Interviewer: The target is the Fe2OG dioxygenase domain of Arabidopsis thaliana prolyl 4-hydroxylase 5.

Its sequence is: NGEGLQVLHYQVGQKYEPHYDYFLDEFNTKNGGQRIATVLMYLSDVDDGGETVFPAARGNISAVPWWNELSKCGKEGLSVLPKKRDALLFWNMRPDASLDPSSLHGGCPVVKGNKWSSTKWFHV

The starting nanobody is: QLQLVESGGGLVQAGGSMRLSCAASGTGRTFENGWHRQAPGKQRELVAKIIIGFTSYDDSVKGRFTISRDNTKNTVYLQMNSLKVEDTAVYYCAATVLDQSIKEYWGQGTQVTVSS

The predicted pose of the binder on its target:
Amino acid sequence: NGEGLQVLHYQVGQKYEPHYDYFLDEFNTKNGGQRIATVLMYLSDVDDGGETVFPAARGNISAVPWWNELSKCGKEGLSVLPKKRDALLFWNMRPDASLDPSSLHGGCPVVKGNKWSSTKWFHV
Amino acid sequence: QLQLVESGGGLVQAGGSMRLSCAASGTGRTFENGWHRQAPGKQRELVAKIIIGFTSYDDSVKGRFTISRDNTKNTVYLQMNSLKVEDTAVYYCAATVLDQSIKEYWGQGTQVTVSS
């Protein structure tokens, strides 16, 4: 079970502020269940920027193999580079069904290139 | 424990500028910082928020106030320009840390008074 596929396009300078995909309101939860997981599919390569960043993620954020490719924004949290045909899966929900705060994520500004992505949400 | 200490408040004439500082000490990596204010007889309201460089502002202060963070000093700033009498309030900084759960810490507040 899930929502329809969302496609987004980001031009240079465009970004997406940090947010949770987990519904915090009763209306959305009642009408389709809670978003347990997100799959983010990258439909283009981005020359610079456009990372998916997780600001609240724990651990050593600089340990990722692609650290030196990250923009300034991307170095501020745990980041994944937008590479065409890659997909990112993350859980929005803890095992007890509560919000997982480490799932806070955003889209870093595109510095060079165009970012095309598609998002699929899975419900319980 | 995280401790937050605001500074920089005081009296300023309308149209003037002022910079507030919020120095953090203690343990825990903050991922969200904010400034709130409470005017006499009003509820405390969010003024500005910053998460790793992403900023957002209450509509009443957009274009006049700027939130920023200096990671080397572990300090958050609120630059307030084109001040209005309506900006008079006690300003509080807040910081959010993810430990085992989300924890929010607050400073003691600093008074800003804008005279006409």

Designer: All structures and effects on binding here are a prediction model's presumably reasonable guesses, not measurements.

Interviewer: What does Q100F do in the binder's CDR3?

Designer: It is predicted to impair binding. Gln100 makes a backbone hydrogen bond to target Arg94, whereas the phenylalanine candidate cannot be placed reliably, leaving the cause unclear.

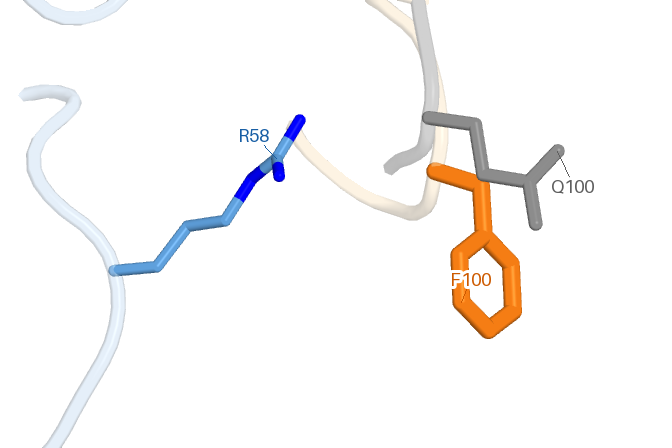
Q100F is overlaid on the baseline pose near target Arg58, with the old side chain gray, the new orange and target residues blue. The close-ups each come from a single predicted structure, whose polar contacts are dashed; a bond that most other predictions lack is treated as absent in the text.

Interviewer: And F31W, in CDR1?

Designer: Predicted binding is weaker. Phe31 rests against target Pro55, Ala56 and Leu104. Tryptophan yields no dependable pose, perhaps because its larger ring crowds this hydrophobic patch.

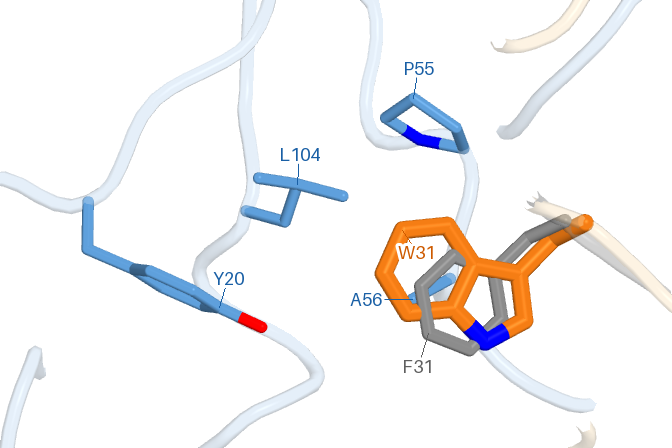
F31W is overlaid on the baseline pose beside target Tyr20, Pro55, Ala56 and Leu104.

Interviewer: What about R29I, in the same loop?

Designer: It is predicted to be damaging. Arg29 hydrogen-bonds to the target backbone at Pro55 and Ala57. Isoleucine's side chain cannot donate such bonds, which may explain the candidate's uncertain placement.

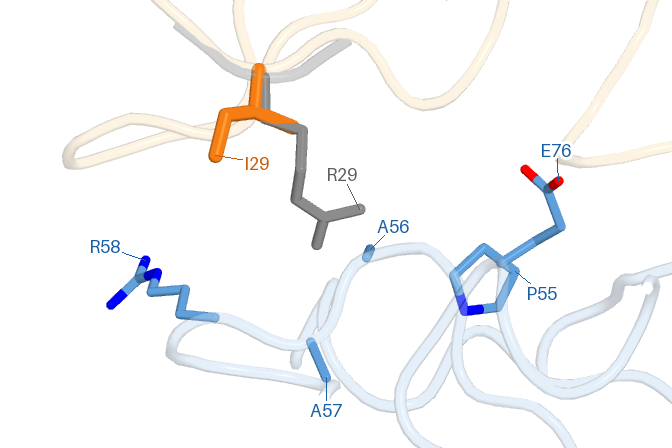
R29I is overlaid on the baseline pose near target Pro55 through Arg58.

Interviewer: How does I102N fare in CDR3?

Designer: It is predicted to be tolerated, without gain, so the baseline stays. Asparagine touches target Pro101 as isoleucine does, although binder Phe31 loses contact with target Pro55, and binder Leu98 with target Ser102.

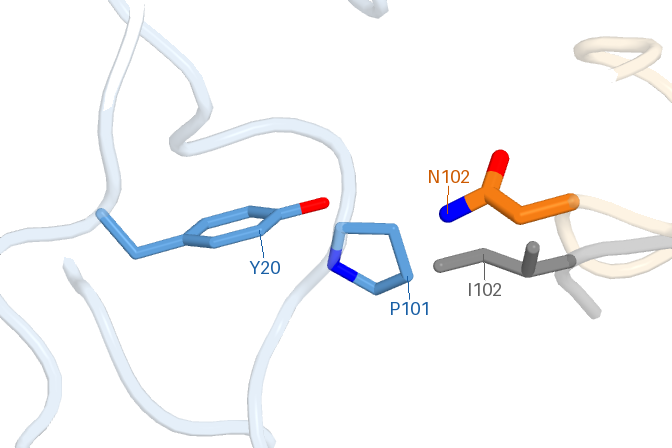
I102N is shown beside target Tyr20 and Pro101.

Interviewer: What happens with R29Q?

Designer: The candidate is less likely to bind, by the model, and has no trustworthy pose. Glutamine can donate hydrogen bonds, but may lack the reach or charge that suits arginine to the target backbone.

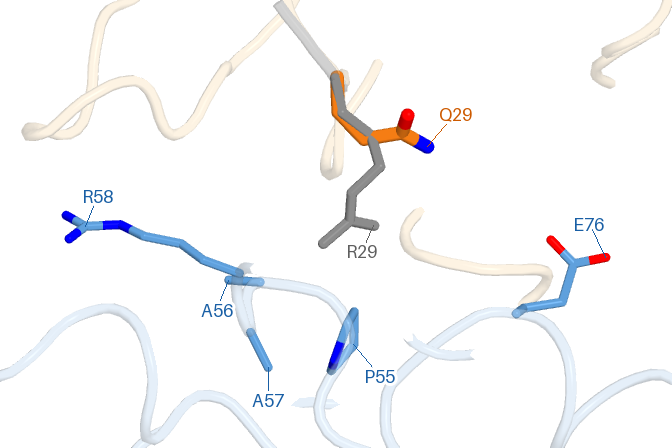
R29Q is overlaid on the baseline pose near target Pro55 through Arg58.

Interviewer: And R29K?

Designer: Predicted binding is weaker, and the placement is again uncertain. Lysine keeps the positive charge, so the bonds to target Pro55 and Ala57 probably depend on arginine's flat guanidinium group and its several donors.

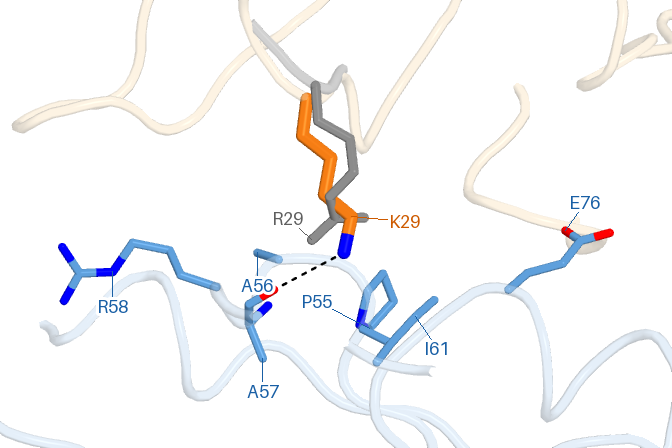
R29K appears with target Pro55 through Arg58, Ile61 and Glu76.

Interviewer: In CDR2, what does F54W do?

Designer: The modelled interface deteriorates. Phe54 lies against target Lys15, Tyr16, Glu17, Pro18, Cys73 and Gly107. Tryptophan gives no reliable arrangement, possibly because its fused rings fit that surface poorly.

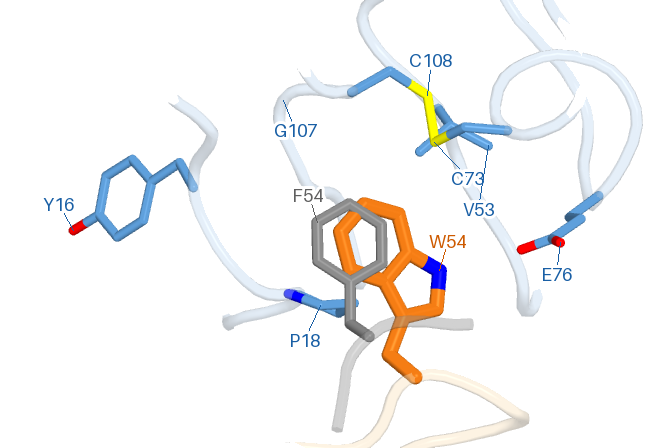
F54W is shown among target Tyr16, Pro18, Cys73 and Gly107.

Interviewer: And nearby I52F?

Designer: It is predicted to impair binding. Ile52 nestles against target Val53, Pro55 and Glu76. With phenylalanine the pose is doubtful, suggesting too little room for a ring.

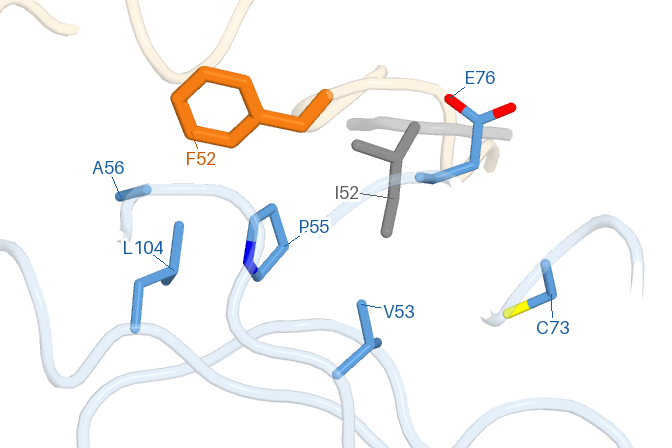
I52F appears beside target Val53, Pro55, Cys73 and Glu76.

Interviewer: What about I52V?

Designer: The modelled interface improves, and this becomes the baseline. Valine keeps isoleucine's contacts with one carbon fewer, while binder Arg29 gains contact with target Ile61. A smaller branched side chain may let the loops settle more comfortably.

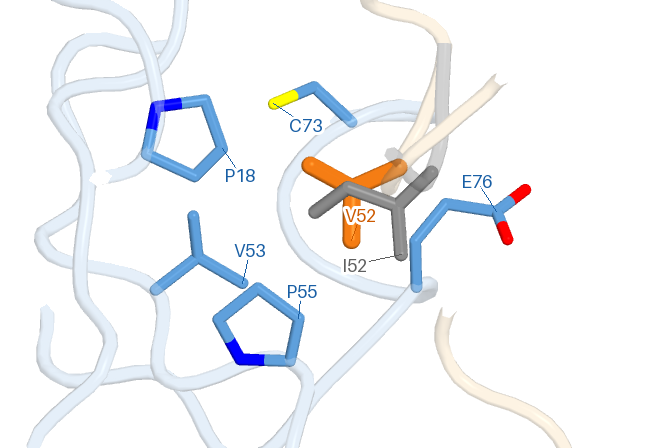
I52V is shown with target Val53, Pro55, Cys73 and Glu76.

Interviewer: How does D99E, in CDR3, compare with that?

Designer: Predicted binding is stronger, so the mutation is carried forward. Both residues make a backbone hydrogen bond to target Arg58. Glutamate's longer reach might bring its charge nearer that arginine, but the contacts do not explain the gain.

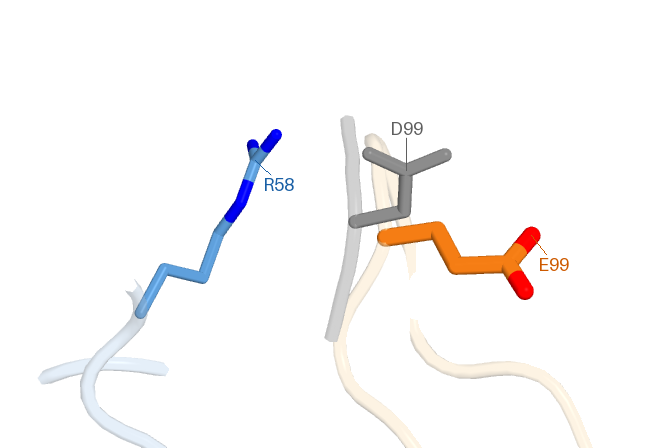
D99E appears beside target Arg58.

Interviewer: What does G53I do in CDR2?

Designer: It is predicted to be advantageous and joins the baseline. Gly53 has no consistent partner, whereas isoleucine reaches target Cys73 and Pro109. Covering these nonpolar side chains plausibly supplies the benefit.

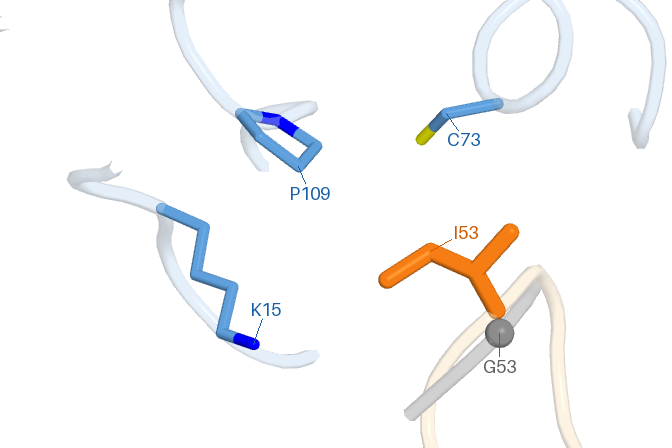
G53I is shown near target Lys15, Cys73 and Pro109.

Interviewer: And S101E, in CDR3?

Designer: Predicted binding is essentially unchanged, so serine stays. Ser101 only grazes target Arg94, while glutamate forms a salt bridge with it. The cost of stripping water from the charges may cancel their attraction.

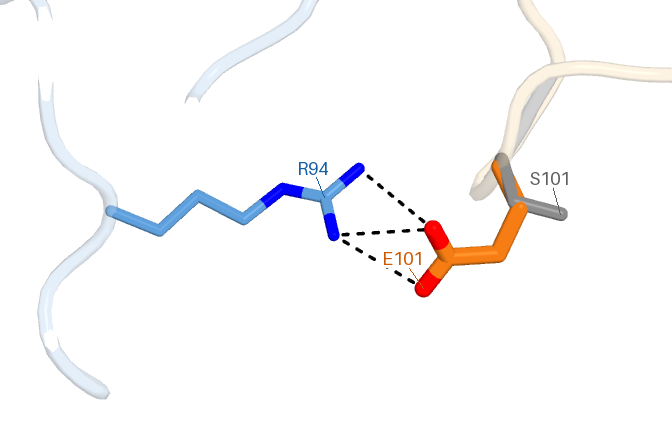
S101E appears beside target Arg94.

Interviewer: What happens with Q100G?

Designer: It is predicted to be damaging. The backbone bond to target Arg94 survives, but binder Glu99 loses its bond to target Arg58. Glycine's flexibility may loosen the loop.

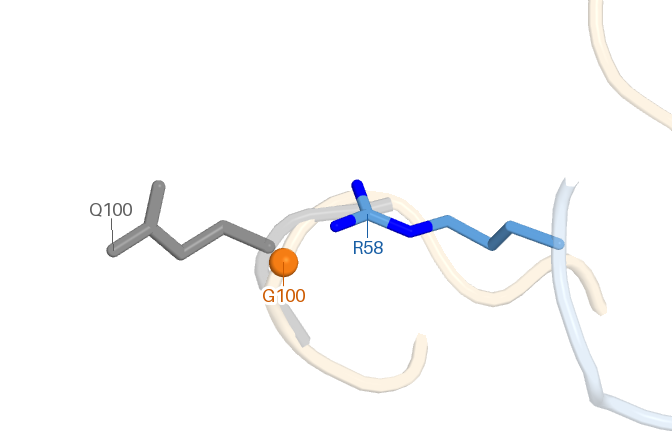
Q100G is shown near target Arg58.

Interviewer: And Q100W?

Designer: It is predicted to be tolerated, with no advantage, and glutamine stays. Tryptophan preserves the backbone bond to target Arg94. Bulk alone therefore seems a poor explanation for the Q100F result, though that candidate has a different baseline.

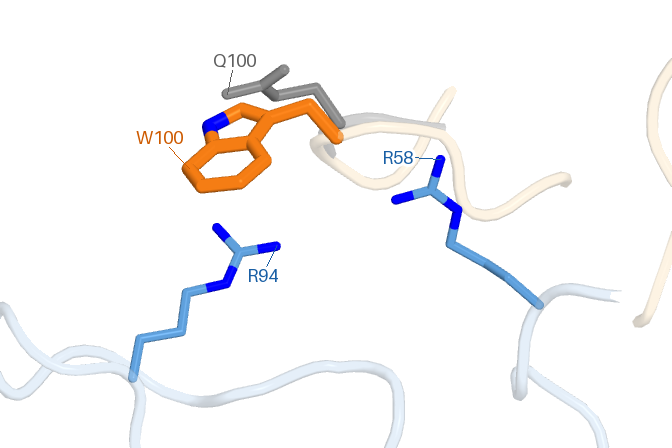
Q100W appears with target Arg58 and Arg94.

Interviewer: How does L98S fare in that loop?

Designer: The modelled interface deteriorates. Leu98 touches target Ala56, Arg58, Pro101 and Ser102; serine keeps only Ala56, adding a hydrogen bond to its backbone. Binder Val52 also loses contact with target Val53, and binder Gln100 its bond to target Arg94. The new bond apparently cannot replace leucine's packing.

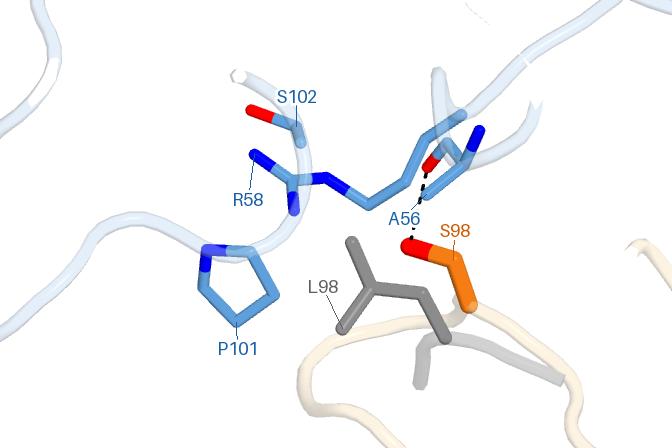
L98S is shown among target Ala56, Arg58, Pro101 and Ser102.

Interviewer: What about R29N?

Designer: Predicted binding is far weaker. Arginine's bonds to target Pro55 and Ala57 and its contact with Ile61 give way to a glancing touch on target Gly59. Binder Val52 and Leu98 also lose target Val53 and Arg58, respectively. Asparagine seems too short to anchor this loop.

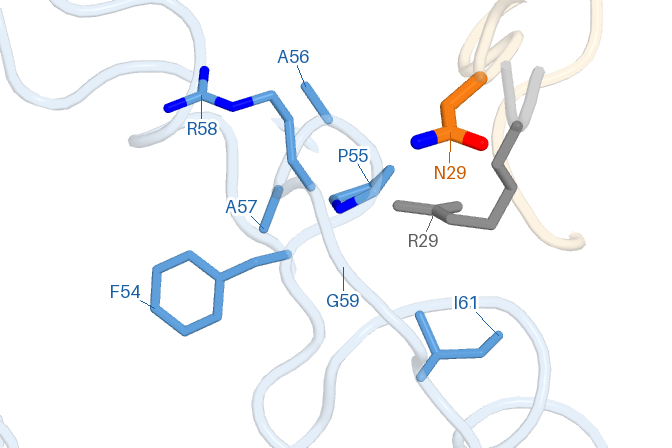
R29N appears near target Pro55, Ala57, Gly59 and Ile61.

Interviewer: And F54N?

Designer: The candidate is far less likely to bind, by the model. In this baseline, Phe54 covers target Lys15 through Pro18. Asparagine gives no credible pose, presumably because a small polar amide cannot replace the ring's broad face.

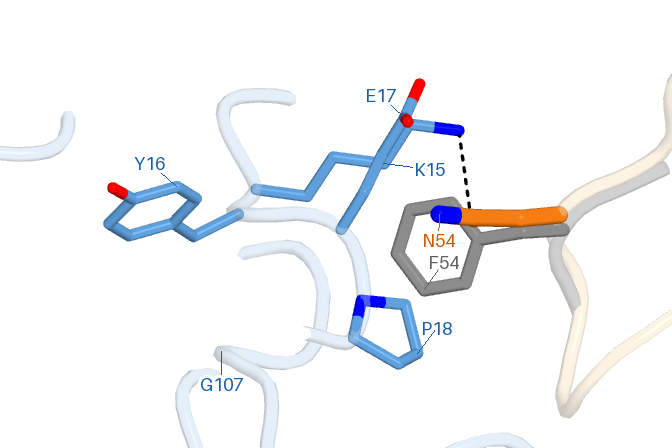
F54N is shown beside target Lys15 through Pro18 and Gly107.

Interviewer: Which design is best overall?

Designer: The one carrying I52V, G53I and D99E, with predicted binding far stronger than the start's and a confidently modelled interface.

Its sequence is: QLQLVESGGGLVQAGGSMRLSCAASGTGRTFENGWHRQAPGKQRELVAKIIVIFTSYDDSVKGRFTISRDNTKNTVYLQMNSLKVEDTAVYYCAATVLEQSIKEYWGQGTQVTVSS

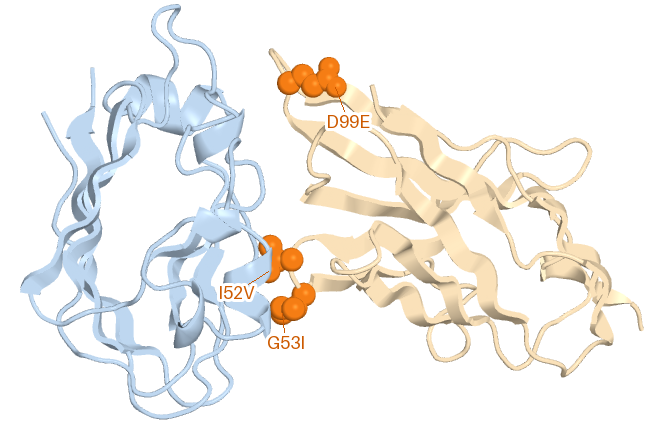
The final complex shows the target in pale blue and the binder in pale orange, with the I52V, G53I and D99E side chains as orange spheres.

Interviewer: What does this target want from a binder?

Designer: In CDR1, the predictions favor arginine at 29, bonding to the target backbone, and phenylalanine at 31 on the neighboring hydrophobic patch. In CDR2, they favor closely sized nonpolar residues: Ile51 against target Pro18 and Pro55, a compact Val52, Ile53 over target Cys73 and Pro109, and Phe54 along target Lys15 through Pro18. The binder's framework Arg69 and Asn71 add a salt bridge and a hydrogen bond to target Glu76, though no mutation tests them or Ile51.

In CDR3, they favor leucine's packing at 98, glutamate at 99, and a backbone positioned to bond with target Arg58 and Arg94. Binder positions 101 and 102 look more forgiving. The predictions argue against replacing Arg29, larger aromatic side chains at 31, 52 or 54, small polar ones at 54 or 98, and glycine or phenylalanine at 100.